# Minibinder design against Carnobacterium 3-dehydroquinate dehydratase

Target sequence: MKIVIINGPNLNFLGTREPEIYGTQTLEEIESKIQKYAETQEVDCSFFQSNSEGELIDRIQQAHMDKADGIVLNPAAYTHYSYAIHDAVKSIMIPTVEVHLSAIHARESFRKESVIASACIGQISGFGPTGYLLAIHALKEVIK

Starting binder: MKLIFEDEDPNTVRFELIKDGKVIGVARMPRKNKSYPDLVFEFLKELLLEEGEDVEVERRRIKR

Predicted complex (target, then binder):
């Protein structure tokens, strides 16, 4: 089973900055946790991070070409306005789970809207790095 | 912490994580079949316990 983990803008800066919002772990530490979990589950994970909307779209399309079985997508700030990422996810028809480290739902519901959500099979926010593990498990259960 | 399973509607399930009276996490997923939401919820509970969290579980039912 092949799952692609795609992280959007500024996630490469996770760590000491704004730890009360995003936690204290670096992206590398989070990816290591995901990789260890994936190995126990016989899941082949690949990781990608970019600050560029176009590079994220290209990577999503490459998952189609690579015949990936699932995508875990943290679109970061693009969550709220990137219809281009929405369309990319929708067009390749690979089961995709949207993940956010912080609790995007803590505000009024209309201010928490994800324009990407309708292209995804599920959304997970506010569980920190555990949200990625949950996403992988949800994908395994959906694909089987 | 308190982890809540909620049938949001016939086609959607919602998991809430509550700490100190505040919702700090949400997962929303389509109901695929009868067992899928329960399998995912139990997995989430196990992950939180493995991280050393003290987790209390509650299920909220939708109206019939």
């Amino acid at each position: 089973m092949k799952i692609v983990i795609i992280n959007g803008p500024n996630l490469n800066f996770l760590g000491t900055r704004e730890p009360e919002i995003y936690g204290t772990q670096t992206l590398e530490e989070i990816e290591s946790k995901i990789q260890k979990y994936a190995e126990t589950q016989e899941v082949d994970c690949s990781f990608f991070q970019s600050n560029s909307e176009g590079e994220l779209i290209d990577r999503i399309q490459q998952a189609h070409m690579d015949k990936a079985d699932g995508i875990v997508l943290n679109p970061a700030a693009y969550t709220h306005y990137s219809y281009a990422i929405h369309d990319a996810v929708k067009s390749i028809m690979i089961p995709t789970v949207e993940v956010h480290l912080s609790a995007i739902h803590a505000r009024e519901s209309f201010r928490k809207e994800s324009v990407i959500a309708s292209a995804c099979i599920g959304q997970i926010s506010g569980f920190g790095p555990t949200g990625y593990l949950l996403a992988i498990h949800a994908l395994k259960e959906v694909i089987k | 912490m308190k982890l809540i399973f909620e049938d949001e509607d016939p086609n959607t399930v919602r998991f809430e994580l509550i700490k100190d009276g505040k919702v700090i996490g949400v997962a929303r997923m389509p109901r695929k079949n009868k067992s899928y939401p329960d399998l995912v919820f139990e997995f989430l509970k196990e992950l939180l316990l493995e991280e050393g969290e003290d987790v209390e579980v509650e299920r909220r039912r939708i109206k019939r």

All structures and binding effects described here are computed predictions, not experimental measurements.

## Helix 1 and the strand pairing

The first step, L39N in binder helix 1, leaves predicted binding about the same. Leucine only grazes target H137 and E141, whereas the asparagine amide hydrogen-bonds to E141. Binder Y36 loses its bond to the target A138 backbone, possibly offsetting the gain. The starting design remains the parent for further substitutions.

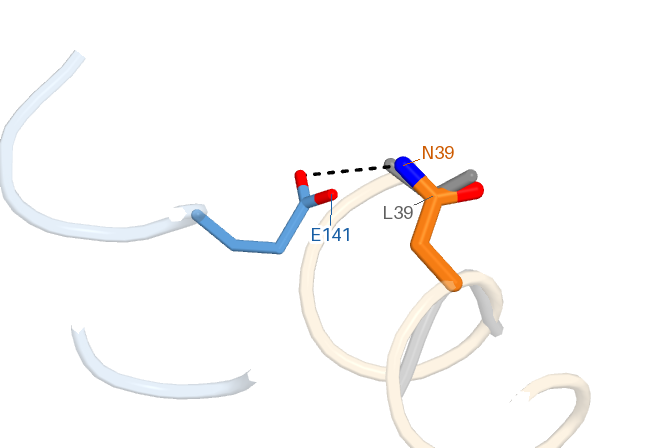
L39N beside target E141, with the old side chain gray, the new one orange and the target blue. In every panel, a dashed line is a polar contact in that particular model; a bond that most other predictions lack is treated as absent in the text.

R28N in strand 3 and L44A in helix 1 are together predicted to be tolerated, with no change of parent. Position 28 pairs with target Q123 through its backbone, which asparagine also supplies. Alanine at 44 keeps target L134 but no longer reaches F127; binder L3 now meets that ring and may compensate.

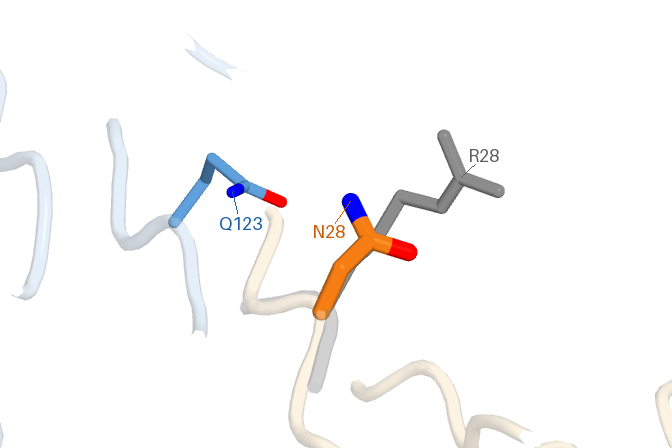
R28N and target Q123.

With V26A in strand 3 and E51S in helix 1, computed binding holds level, and the parent stays. Alanine preserves the backbone bond to target S125 and adds contact with A106. The shorter serine gives up the salt bridge to target K33 and the hydrogen bond to T130, suggesting that neither is essential.

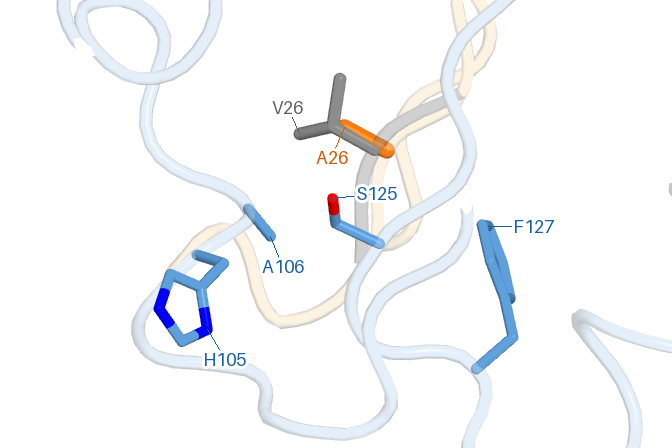
V26A among target H105, A106, S125 and F127.

## The binder's sheet

The variant carrying L3E in strand 1 and P30E in strand 3 is predicted to bind more weakly and is dropped. In the parent, L3 lies at the fringe of target F127 and P30 rests against I121. The variant cannot be placed reliably on the target, so contacts offer no explanation. Negative charge near these nonpolar residues may be unfavorable, but neither substitution is isolated.

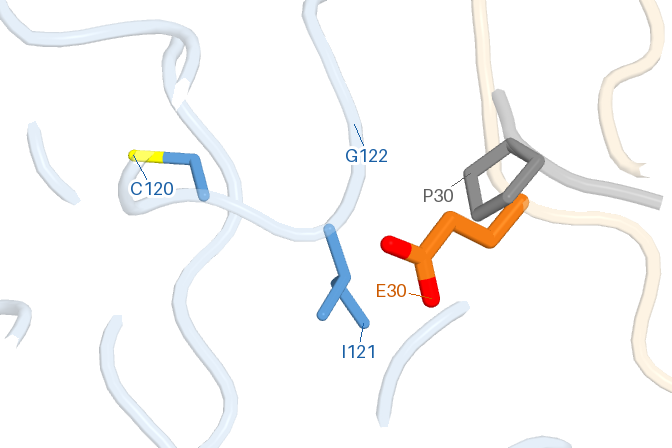
P30E near target C120, I121 and G122.

Combining P30K with Y36N, in the loop before helix 1, makes the modelled interaction stronger, and this design becomes the parent. Lysine keeps the contact with target I121, adds a backbone-to-backbone bond to it, and hydrogen-bonds to the backbones of S118 and C120. Unlike proline, it has a backbone NH, and unlike glutamate, it ends in an amine suited to carbonyl oxygens. N36 loses tyrosine's contacts with target A138 but still meets E141. The lysine is the likelier source of the gain, though it is not tested alone.

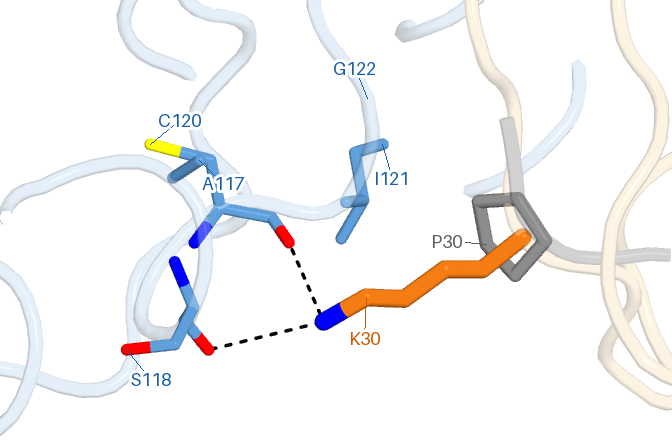
P30K with target A117, S118, C120, I121 and G122.

L17M, in strand 2, has little effect on computed binding and is not kept. Methionine lies against target F127 as leucine does, so either nonpolar chain seems adequate there.

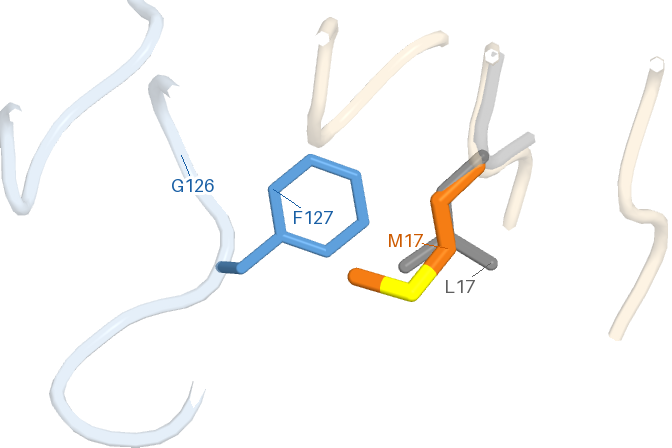
L17M next to target G126 and F127.

## The face of helix 1

Computed binding goes down with F43Q and L47T, both in helix 1, so the parent stands. F43 spans target Y37, L134 and H137, while glutamine reaches only H137. Threonine at 47 keeps target T130 but loses L133. Smaller, more polar side chains probably cover this largely hydrophobic surface poorly, although the loss cannot be divided between them.

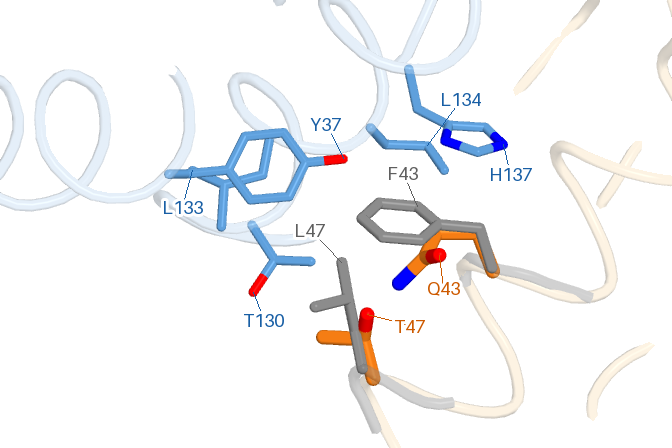
F43Q and L47T facing target Y37, T130, L133, L134 and H137.

L39I is predicted to be tolerated without offering an advantage, and is left behind. Isoleucine touches target E141 just as leucine does. Together with the asparagine result, this suggests an undemanding position at the edge of the interface.

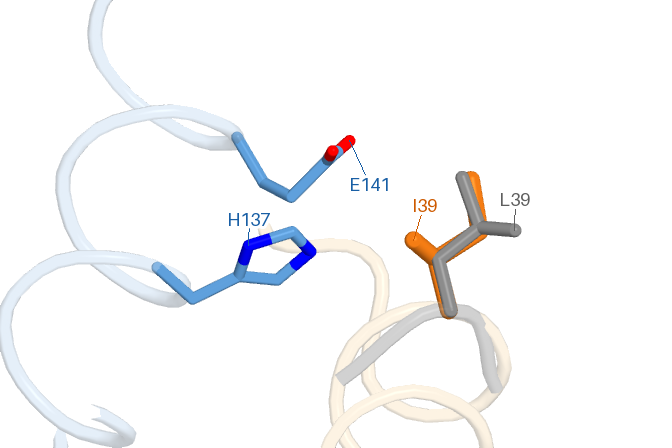
L39I beside target H137 and E141.

## Strand 3 and the loop that follows

G25A in strand 3 and K34F in the loop are jointly predicted to be advantageous, and both enter the parent. Alanine's methyl group meets target G126 and F127, which glycine hardly reaches. K34 touches only target V142, whereas phenylalanine also covers I121 and A138. Both plausibly bury more nonpolar surface, and either could account for the gain. Meanwhile, binder M29 loses contact with target I124 and A138.

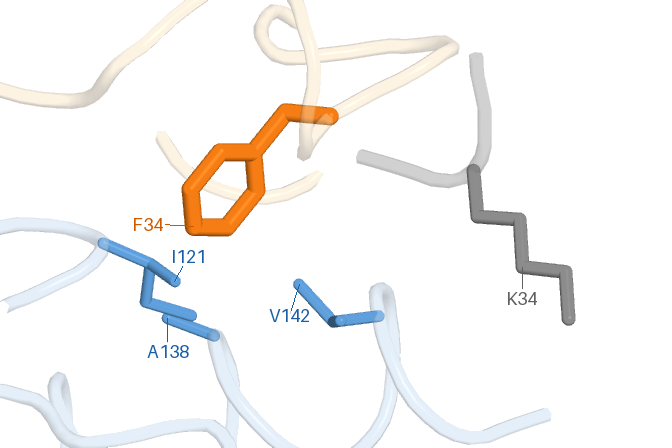
K34F with target I121, A138 and V142, the old binder overlaid on the new pose.

With M29F alone, the binder is predicted to bind more tightly, and the substitution is carried forward. The methionine in strand 3 only skims target I121, G122 and A138. The phenyl ring sits against G122, I124, L134 and A138, apparently filling a hydrophobic space between the target's strand and helix.

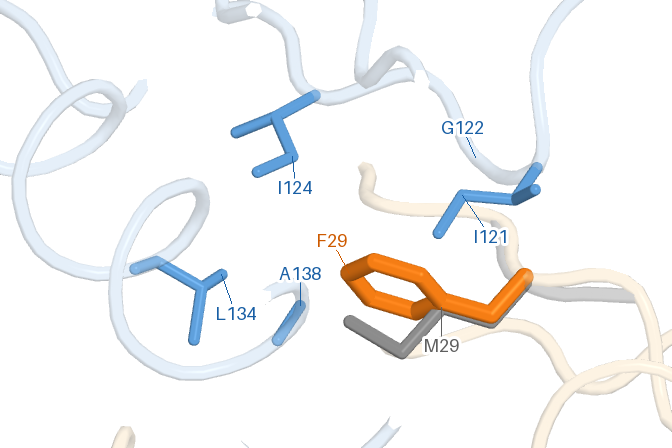
M29F among target I121, G122, I124, L134 and A138.

## Helix 1 and its flanking loops

The modelled interaction is essentially unchanged by N33L in the loop and V40M in helix 1, and neither is adopted. Leucine touches target I121 as asparagine does. Methionine keeps target A138 and trades E141 for H137, so the extra length seems to shift contact rather than add to it.

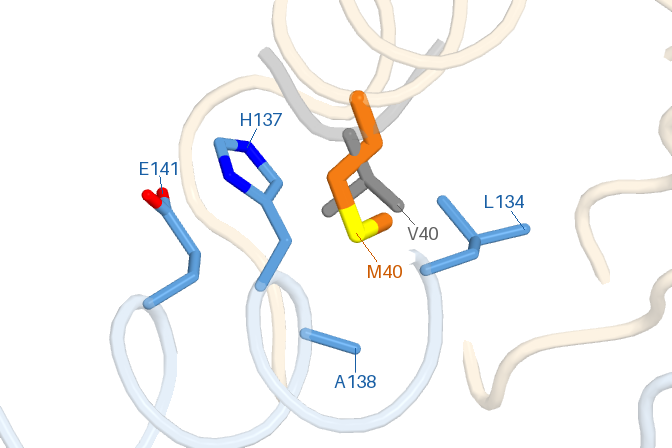
V40M with target L134, H137, A138 and E141.

N36P and P37D, where the binder's loop enters helix 1, are predicted to be severely damaging and are discarded. Neither position has a lasting target contact before or after. However, binder L39 loses target E141, and V40 loses both A138 and E141. Moving the proline may alter the backbone and displace the start of the helix.

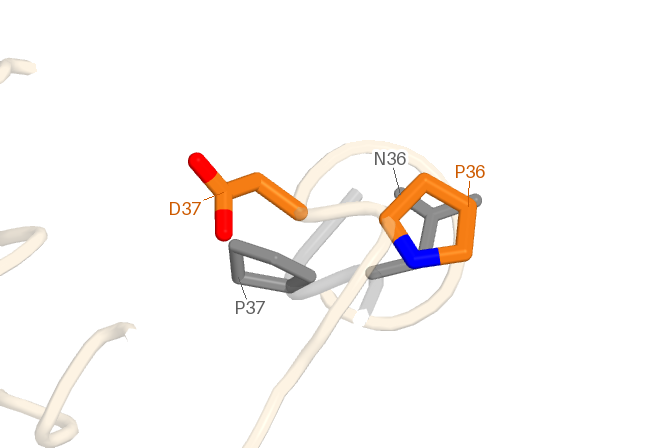
N36P and P37D, with no target residue close enough to be drawn.

Computed binding falls sharply with N33I in the loop and E51W in helix 1, so the parent is retained. Isoleucine keeps target I121 and adds V142, but binder F34 loses I121 and V40 loses A138. Tryptophan rests against target T130 without glutamate's hydrogen bond. Since serine at 51 is tolerated, that lost bond is an unlikely explanation. The indole's bulk, or a branched isoleucine disturbing the loop, could be responsible.

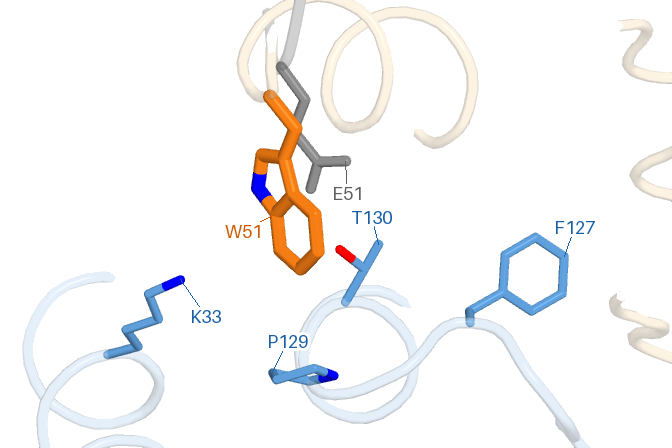
E51W near target K33, F127, P129 and T130.

## The loop and helix side chains

F34L leaves computed binding roughly where it is, and phenylalanine stays. Leucine retains target A138 and E141 but loses I121 and V142. The loop gains backbone hydrogen bonds, from binder N33 to target I143 and from binder S35 to target E141, which may make up for the smaller side chain.

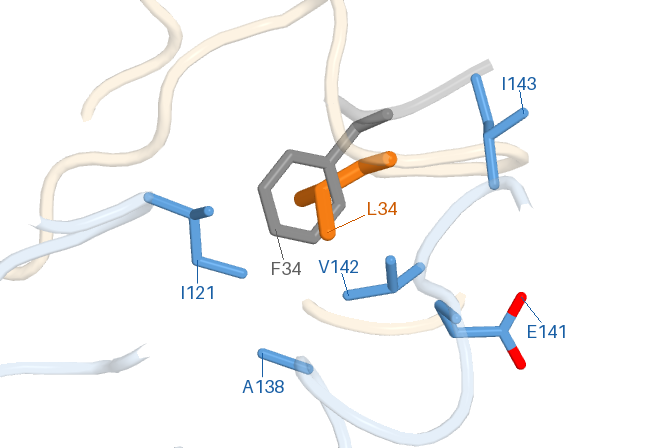
F34L with target I121, A138, E141, V142 and I143.

N33S, paired with E53L in the loop after helix 1, is predicted to bind about as well as the parent, which is kept. Serine still touches target I121, and position 53 makes no persistent target contact with either side chain. Neither site seems to need its original chemistry.

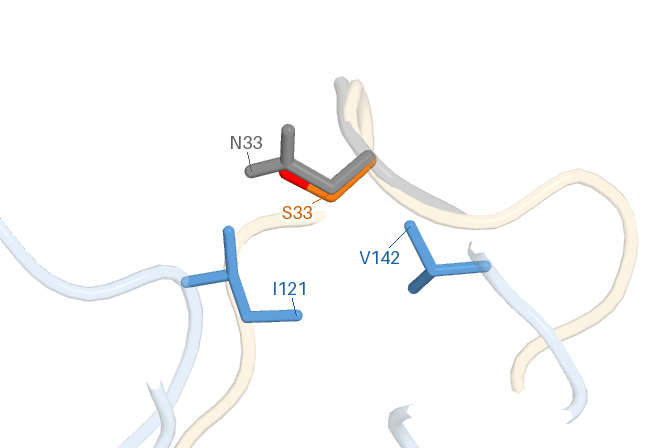
N33S beside target I121 and V142.

With F34W in the loop and F43L in helix 1, the design is predicted to bind much worse and is set aside. Tryptophan keeps only target A138, losing I121, E141 and V142, perhaps because it is too large to sit as phenylalanine does. Leucine at 43 keeps target H137 but loses Y37 and L134, as glutamine does. That repeated pattern points to a role for the ring at 43, although neither replacement is tested alone.

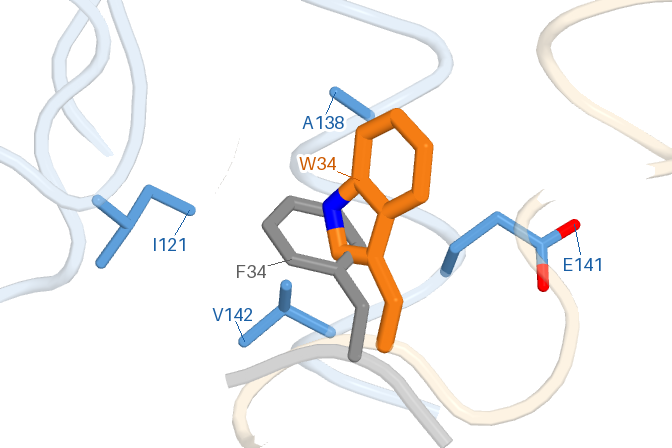
F34W with target I121, A138, E141 and V142.

## The complete interface

The best design carries G25A, M29F, P30K, K34F and Y36N. It is predicted to bind far more tightly than the starting binder, and its interface is modelled with confidence.

Final binder: MKLIFEDEDPNTVRFELIKDGKVIAVARFKRKNFSNPDLVFEFLKELLLEEGEDVEVERRRIKR

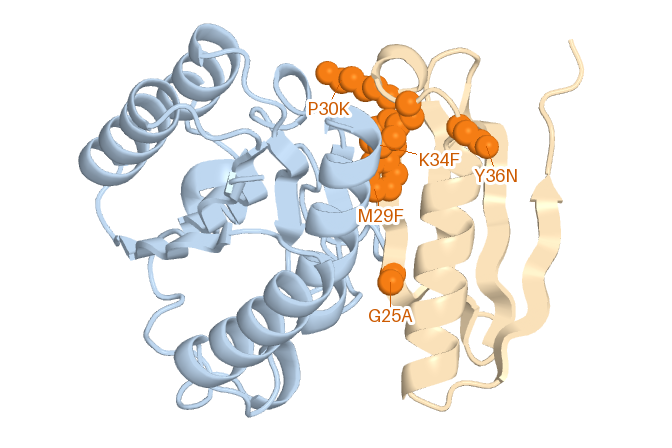
The final complex, with the target pale blue, the binder pale orange and the side chains that differ from the start as orange spheres.

The predictions favor a binder strand whose backbone at positions 26, 28 and 30 pairs with target S125, Q123 and I121. Side chains at 26 and 28 can vary, while lysine suits 30, where it reaches the target backbone at S118 and C120.

Beside this pairing, the models favor hydrophobic coverage. The clearest case is phenylalanine at binder 29, against target I124, L134 and A138. Phenylalanine or leucine suits binder 34, near target A138 and E141. Alanine at 25 and leucine or methionine at 17 cover target F127. On the binder's helix, F43 and L47 are best retained over target Y37, T130, L133, L134 and H137. Binder position 39 accepts polar or nonpolar residues, and the salt bridge to target K33 appears dispensable.

The changes to avoid come from paired substitutions, so individual blame is uncertain. In the binder, they are glutamate at 3 and 30, smaller polar residues at 43 and 47, shifting the proline from 37 to 36, isoleucine at 33 with tryptophan at 51, and tryptophan at 34 with leucine at 43.